# Mutations at a helical site on a Pseudomonas LuxR-family regulator

The site posed a problem of mixed chemistry. Its central helix was rich in small and nonpolar residues, while the neighboring loops carried polar and charged groups that are costly to bury without a partner. The target was a two-component transcriptional regulator of the LuxR family from Pseudomonas, and the binder was a 65-residue minibinder.

Target sequence: MTIHILLADDHPASLAGASVILNNAARGRLQVAAYADSTDAMFLALMQRSFDLLVTDFFMPGGHQPDGLPMLATLREHWPSLPIVVLTSLREPCALGSILGLGVKGLVSKRAEPGELARAASQAAAGRTCLCSDVQRIMEQRYTHKGAWAREATTALTEREQQVLEASRGGLSARKIAEQMQRSERSVQRQRRRAMEKLGLQADAELCHRP

Starting binder: MELEELYEIMSDLIPYVSEDKREQYEKVRDVMKEMLESGEYFLDDIEMIIAVIEQLVKDIIEDSQ

Folding the sequences together gives this model.
Amino acid sequence: MTIHILLADDHPASLAGASVILNNAARGRLQVAAYADSTDAMFLALMQRSFDLLVTDFFMPGGHQPDGLPMLATLREHWPSLPIVVLTSLREPCALGSILGLGVKGLVSKRAEPGELARAASQAAAGRTCLCSDVQRIMEQRYTHKGAWAREATTALTEREQQVLEASRGGLSARKIAEQMQRSERSVQRQRRRAMEKLGLQADAELCHRP
Amino acid sequence: MELEELYEIMSDLIPYVSEDKREQYEKVRDVMKEMLESGEYFLDDIEMIIAVIEQLVKDIIEDSQ
Repeated sequence: MTIHILLADDHPASLAGASVILNNAARGRLQVAAYADSTDAMFLALMQRSFDLLVTDFFMPGGHQPDGLPMLATLREHWPSLPIVVLTSLREPCALGSILGLGVKGLVSKRAEPGELARAASQAAAGRTCLCSDVQRIMEQRYTHKGAWAREATTALTEREQQVLEASRGGLSARKIAEQMQRSERSVQRQRRRAMEKLGLQADAELCHRP
Repeated sequence: MELEELYEIMSDLIPYVSEDKREQYEKVRDVMKEMLESGEYFLDDIEMIIAVIEQLVKDIIEDSQ
């Protein structure tokens, strides 16, 4: 029996890419039956039909419906039987732990091998919790290496990230920032995105201290 | 590895996968072209593309058997 998946991600590369992996990595046992490029589209799709599994990113800003932990809480409340796999670039152990604490069935890095996403999706649809190996390692490191230094190092903005973020807040395009900093436009965009990810983790950091 | 290099790899490999899978991979390649033209993309986009190329290689190998 084919597992029908709703796939939600506001990044076109993630939406197209995860779809190919899910459709092809499990020899036809998984099928992406619908796509959503926002939280609004995701909730609309869930109200219009049933799915066997939701695979979703954690952050999808810009919609009227919230993303992040409030999104997951809403999903758990209104679709309690729907298994959820979070596919994300998040690496901060407390954020990952908070996601798991809401009862999601899978947590997979966007960098995981394609077989790991397919396996997590299959296990989640069967009601079993599955973490990709990278997430498992991060969670294990939290329990064996608890230094505040290690956590702060993973969430702190680098000097380059700070510079790019400040210039972006001043209204400069990535091209203008690249010219001023004498770097490639692609390097600037990577730094801007990384800075935004770290700021999102800092905003969620207080949730790490909840039992 | 830079997005330009990944785009070239994707483009070179797509013809070797079976015809029924090509459209899916071509969609990913088209998204990569849009990212190159706009210059706007993120680390998680690159991470996903690397995973897709890994799946493409696996599909090519399986289709050749």

All structures and binding outcomes here were computed, not measured.

At the start, the binder's second helix laid Gln24, Tyr25, Val28 and Val31 along the target's Pro12-to-Asn24 stretch. Its third helix set Met48 against target Ser14, Gly17, Ala18, Leu87 and Lys110, and Gln55 against Ile21, Ala25 and Pro114. Each design was built on the running best and compared with it. Mutations always refer to the binder.

## The face of the third helix

It seemed that Asp44→Ser + Glu47→Asp, placed in the starting design, was favorable to predicted binding. Asp44 had formed a hydrogen bond to target His11 and a salt bridge to Lys110, but lay near the like charge of target Asp57. Ser44 only grazed this region. Asp47 kept the packing on target Arg111 while giving up a hydrogen bond to Ser89. Relief of repulsion may have outweighed the lost bonds, though neither mutation was tested alone. Both were carried forward.

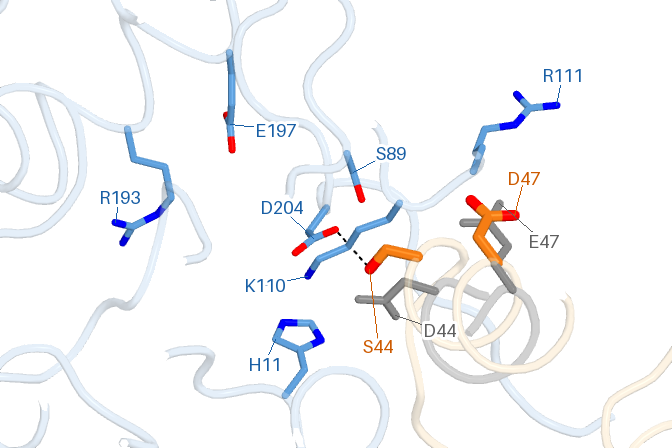
Asp44→Ser + Glu47→Asp near target His11, Ser89, Lys110 and Arg111, with old side chains gray, new ones orange and target residues blue. Throughout, dashed lines are the polar contacts of just the one model drawn; the text counts only contacts that most of the models share.

The likely effect of Val52→Leu + Gln55→Trp was that predicted binding became much weaker. Leu52 packed on target Val20 and Ile21 instead of Gly17, and Trp55 reached Val20 as well. Elsewhere, binder Gln24 lost its hydrogen bond to target Asn23, Met48 left Ala18 and Glu54 left Pro114. The added bulk may have propped the helices apart.

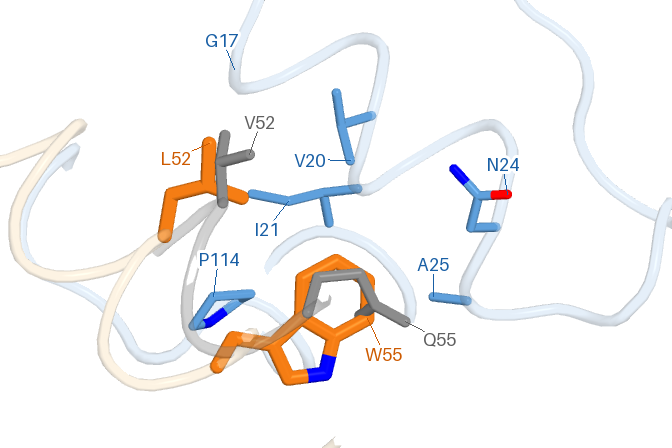
Val52→Leu + Gln55→Trp with target Gly17, Val20, Ile21, Asn24, Ala25 and Pro114.

Glu40→Asn + Glu54→Gln + Asp59→Asn likely left modelled complex formation about unchanged. Loop position 40 had no steady contact either way, and Gln54 packed on target Pro114 as glutamate had. Asn59 gained a hydrogen bond to the backbone of target Asn24, without evident net benefit. The mutations were not kept.

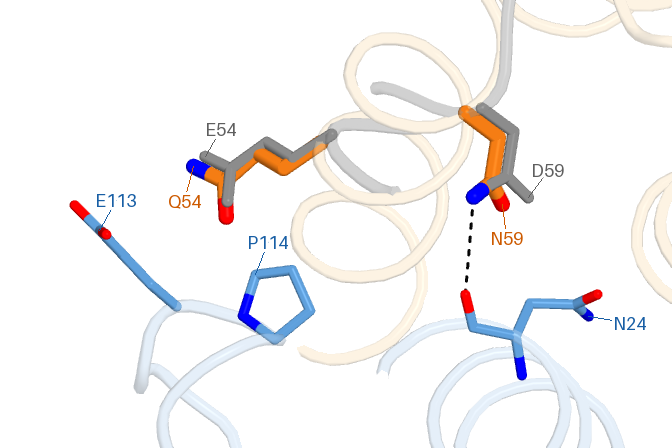
Glu54→Gln + Asp59→Asn with target Asn24, Glu113 and Pro114.

What Leu43→Tyr + Met48→Lys did to predicted binding was weaken it severely, leaving no reliable model of the complex. Leu43 had made no steady contact, whereas Met48 had sat at the center of the site. Burying a lysine charge there, beside target Leu87 and Lys110, was the more plausible cause, although the tyrosine could not be excluded.

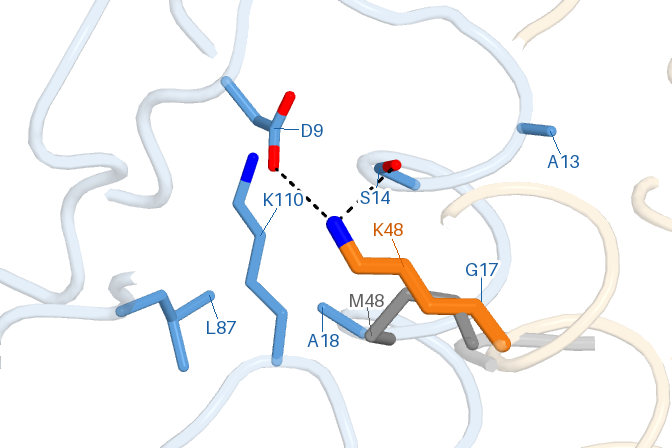
Met48→Lys among target Ser14, Gly17, Ala18, Leu87 and Lys110.

Glu40→Asp + Asp59→Ser seemed to hurt modelled binding badly. Position 40 again stayed clear of the target, and Ser59 lost a faint touch on target Asn24. Binder Gln24 also lost its bond to Asn23, and Gln55 its packing on Ala25. The contacts at the mutated positions did not explain so large a drop.

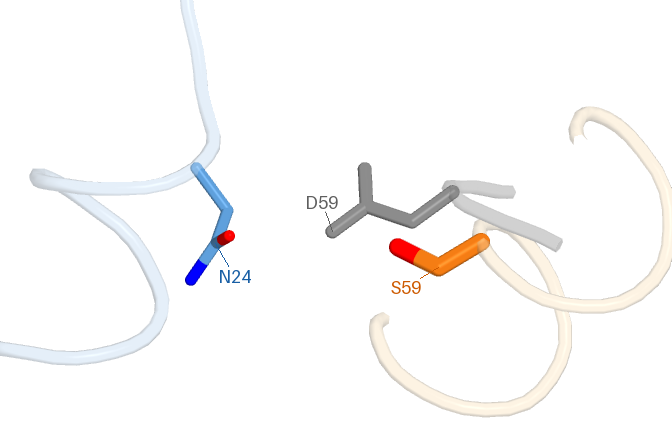
Asp59→Ser beside target Asn24.

Asp45→Trp + Ala51→Met, placed in the running best, appeared strongly unfavorable to predicted binding. Trp45 retained a hydrogen bond to target His11 and packed on His11 and Ala13. Where Ala51 had only brushed the surface, methionine pressed against target Ile21, Lys110, Ala112, Pro114 and Leu117. The binder shifted as a whole, suggesting that the original arrangement had no room for one or both larger side chains.

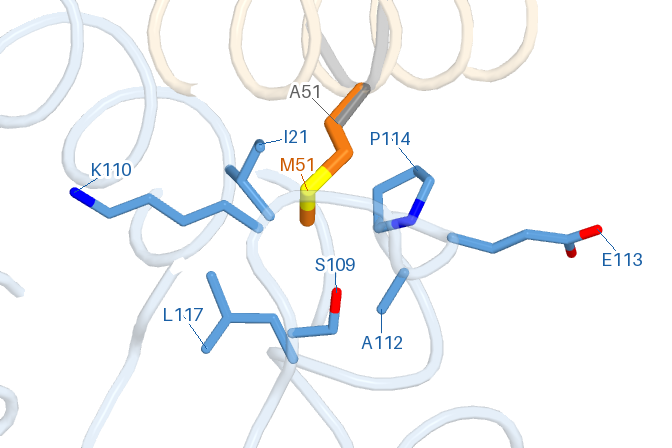
Ala51→Met near target Ile21, Lys110, Ala112, Pro114 and Leu117, with the old binder laid onto the new pose.

The likely effect of Ala51→Gly + Glu54→Lys + Lys58→Ile was that computed binding became stronger. Lys54 kept the packing on target Pro114 and added a salt bridge to Glu113. Gly51 lay lightly against Ile21 and Pro114, while Ile58 lost the slight contacts of the lysine. The new charge pair was the readiest explanation, but it was not isolated. All three mutations entered the running best.

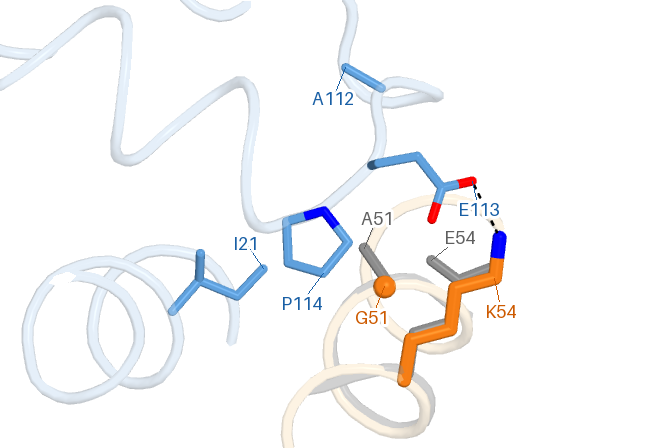
Glu54→Lys + Ala51→Gly with target Ile21, Ala112, Glu113 and Pro114.

## The second helix and the His11 edge

Gln24→Leu + Val28→Phe + Asp47→Val was predicted to disfavor complex formation strongly. Leu24 could pack on target Asn23 but could not hydrogen-bond to it. Phe28 spread from target Ala16 onto Ala13 and Gly17, and Val47 still lay on Arg111. Meanwhile binder Met48 lost Ala18, Leu87 and Lys110, so the ring may have gained surface at the expense of the central packing.

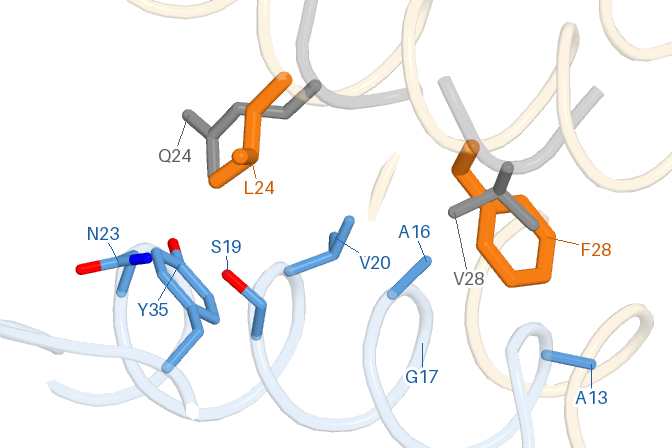
Gln24→Leu + Val28→Phe along target Ala13, Ala16, Gly17, Val20 and Asn23.

What Gln24→Asn + Val28→Trp + Glu62→Pro did to expected binding was weaken it greatly, and the binder could not be placed with confidence. Asparagine may have been too short to reach target Asn23, and tryptophan too large for the space over Ala16. Proline, replacing a glutamate that skimmed target Arg27, could also have disrupted the end of the third helix.

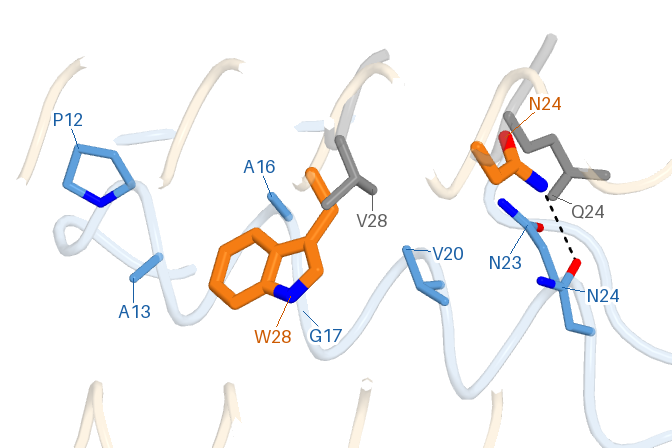
Val28→Trp + Gln24→Asn with target Ala13, Ala16, Val20, Asn23 and Asn24.

Lys21→Phe + Tyr25→Phe + Asp45→Ile seemed very harmful to predicted binding and likewise gave no dependable pose. Binder Lys21 had packed on target Asn24, Tyr25 on Val20, and Asp45 on Ala13 while hydrogen-bonding to His11. Isoleucine had no side-chain group to make that bond, but the blame could not be apportioned.

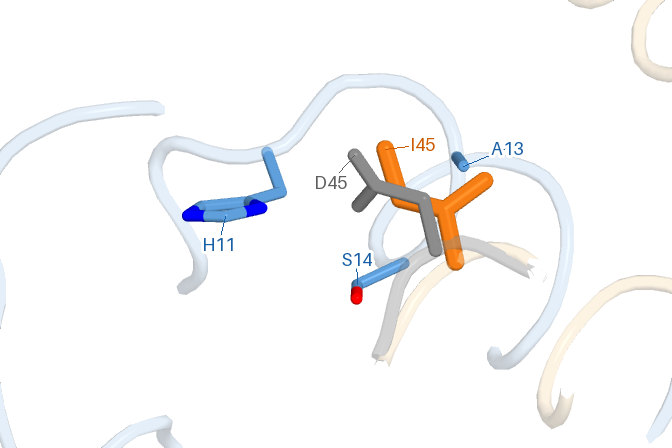
Asp45→Ile by target His11, Ala13 and Ser14, with the variant laid onto the earlier design's pose.

It seemed that Phe42→Leu + Ser44→Asp, placed in the running best, was unfavorable to predicted binding. Leu42 still packed on target His11. The restored Asp44 hydrogen-bonded to target Ser89 but did not recover its salt bridge to Lys110. This fitted the idea that a carboxylate was poorly accommodated there, although losing the aromatic ring may have contributed.

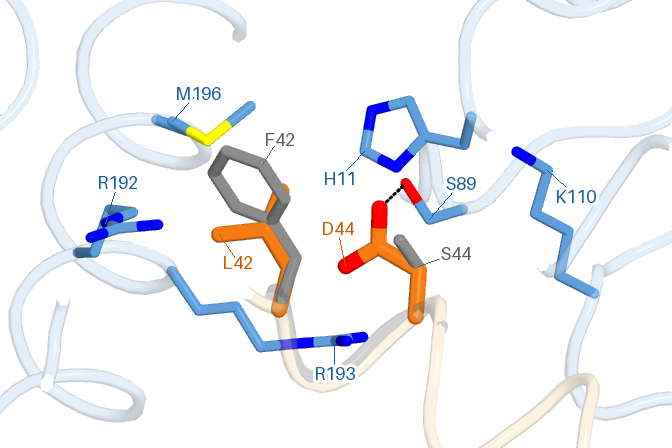
Ser44→Asp + Phe42→Leu near target His11, Ser89 and Lys110, with the old binder laid onto the new pose.

The likely effect of Gln24→His + Phe42→Glu was that modelled binding became far weaker. His24 lost the hydrogen bond to target Asn23 and made only glancing contact, while Glu42 remained on His11. Binder Tyr25 and Asp59 gained hydrogen bonds to target Asn24, and Ile49 gained packing on Ala13, evidently without making up the loss.

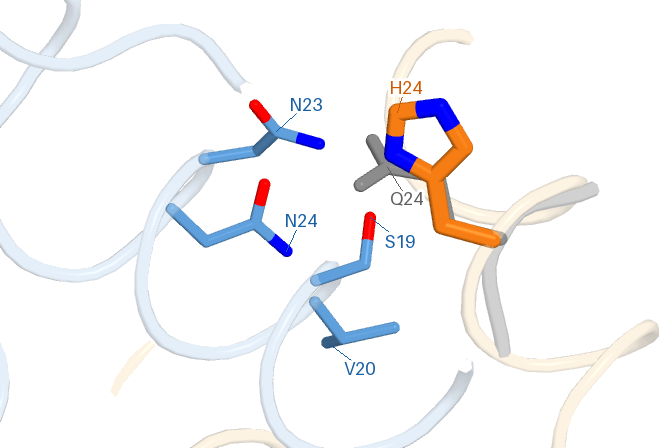
Gln24→His with target Ser19, Val20, Asn23 and Asn24.

Tyr25→Arg + Asp45→Phe was expected to disfavor complex formation heavily, and no trustworthy pose emerged. Arginine put a charge where an aromatic ring had covered target Val20. Phenylalanine put a bulky nonpolar ring where aspartate had bonded to target His11. Either mismatch could have been responsible.

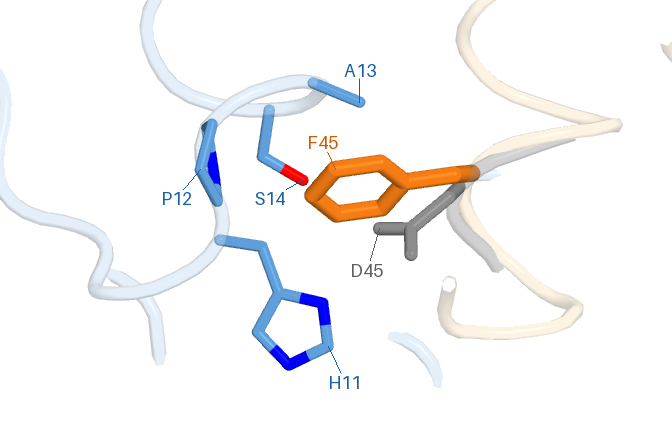
Asp45→Phe by target His11, Pro12, Ala13 and Ser14, with the variant laid onto the earlier design's pose.

## The Gly17-to-Ala25 surface and the flanking loops

What Phe42→Leu + Gln55→Gly + Glu62→Tyr did to modelled binding was weaken it sharply. Gln55 had spanned target Ile21, Ala25 and Pro114, whereas glycine scarcely reached Pro114. Leu42 stayed on His11, and Tyr62 found no lasting contact. Binder Gln24 and Val52 gained packing on target Val20, but probably not enough to offset the emptied space at position 55.

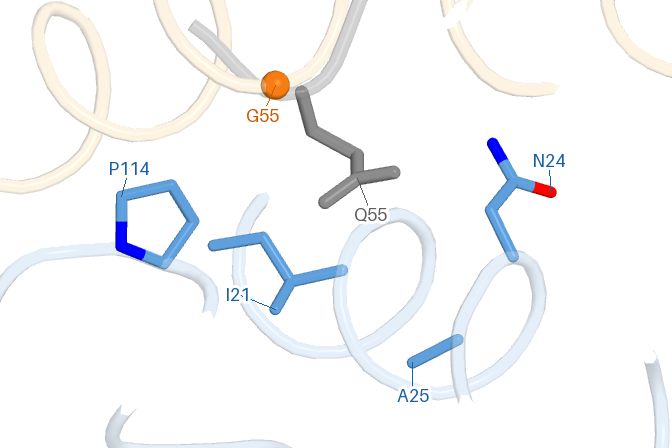
Gln55→Gly with target Ile21, Asn24, Ala25 and Pro114.

Val52→Gly + Val57→Lys seemed to help predicted binding. Gly52 gave up the packing on target Gly17 and only brushed Val20 and Ile21, while position 57 had no steady contact before or after. Elsewhere, binder Val28 gained packing on Val20, Asp45 on His11 and Ile49 on Ala13. Removing the valine side chain may have let the helices settle closer, though the lysine's share was unknown. Both mutations were carried forward.

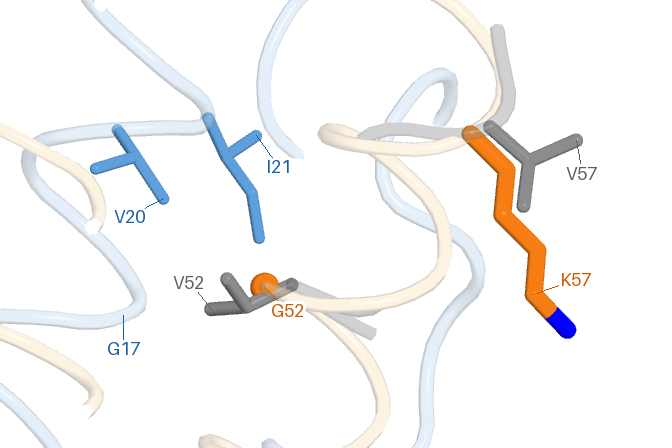
Val52→Gly + Val57→Lys with target Gly17, Val20 and Ile21.

Ser44→Leu + Asp45→Thr, placed in the running best, appeared highly unfavorable to predicted binding and left the binder's position unresolved. Leucine brought nonpolar bulk to a position that had just skirted target Ser89 and Lys110. Threonine, though polar, may have been unable to reproduce the aspartate's hydrogen bond to His11.

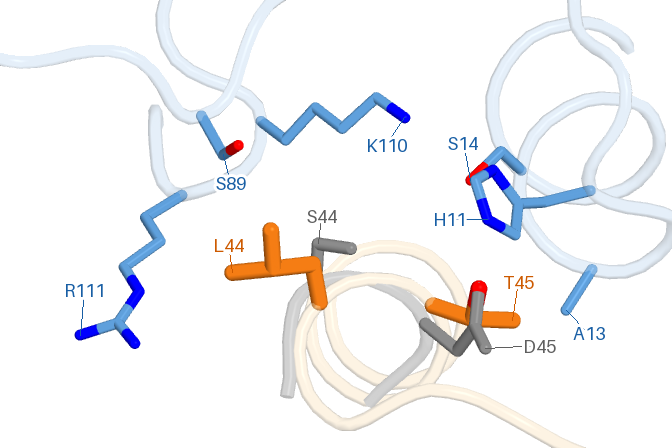
Asp45→Thr + Ser44→Leu with target His11, Ala13, Ser89, Lys110 and Arg111.

The likely effect of Phe42→Glu + Gly52→Ala was that predicted binding became neither stronger nor weaker. Glu42 packed on target His11 as phenylalanine had, and Ala52 lightly touched Gly17, Val20 and Ile21. Unless the two effects cancelled, glutamate was tolerated at position 42, which pointed to His24 as the cause of the earlier loss with Gln24→His + Phe42→Glu. The running best stayed unchanged.

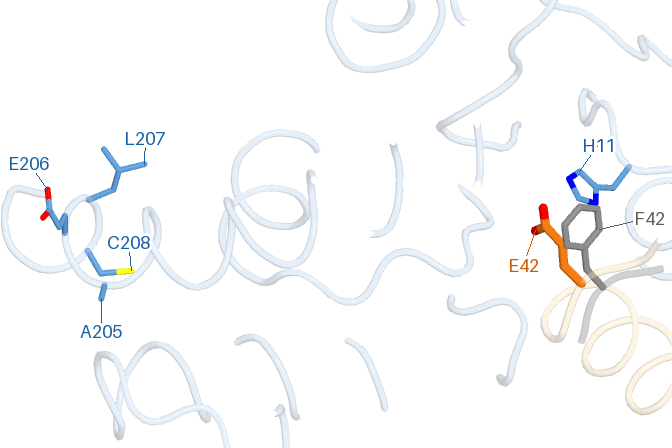
Phe42→Glu with target His11, Ala205, Glu206, Leu207 and Cys208.

## The assembled interface

The best design overall carried Asp44→Ser + Glu47→Asp + Ala51→Gly + Val52→Gly + Glu54→Lys + Val57→Lys + Lys58→Ile. It was predicted to bind far better than the start. Its confidently modelled interface also included a salt bridge from binder Glu62 to target Arg27.

Final binder: MELEELYEIMSDLIPYVSEDKREQYEKVRDVMKEMLESGEYFLSDIDMIIGGIKQLKIDIIEDSQ

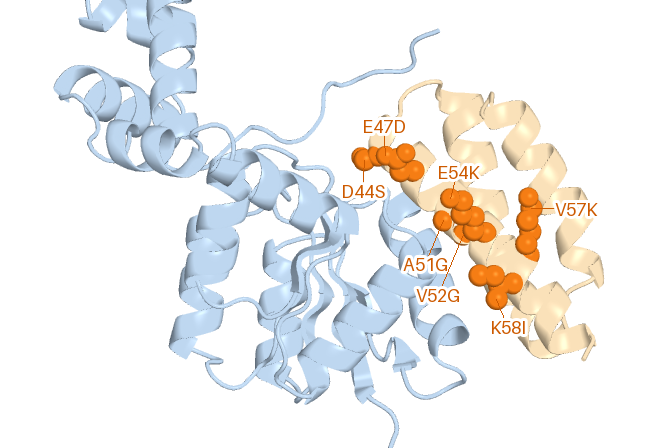
The whole final complex, with the target pale blue, the binder pale orange and side chains that differ from the start shown as orange spheres.

## What the target asked of a binder

The predictions favored a close helical fit held by a few well-matched side chains, with the caveat that every design combined mutations. On the binder, these were nonpolar Met48 against target Gly17, Ala18 and Leu87; Gln55 across Ile21, Ala25 and Pro114; and Tyr25 and compact Val28 over Val20 and Ala16. At the edges, they favored Gln24 hydrogen-bonding to target Asn23 and Asn24, Asp45 bonding to His11, Asp47 against Arg111, and Lys54 pairing with Glu113.

Small residues suited the spaces between: serine at binder position 44, glycine at 51, and glycine or alanine at 52. Position 42 appeared more permissive. The predictions argued against bulky residues at 28, 45, 51 and 52, a buried charge at 48, aspartate or leucine at 44, and either tryptophan or glycine at 55. Added contact at one position was a poor guide when it came with the loss of the Gln24 hydrogen bond or the packing around Met48.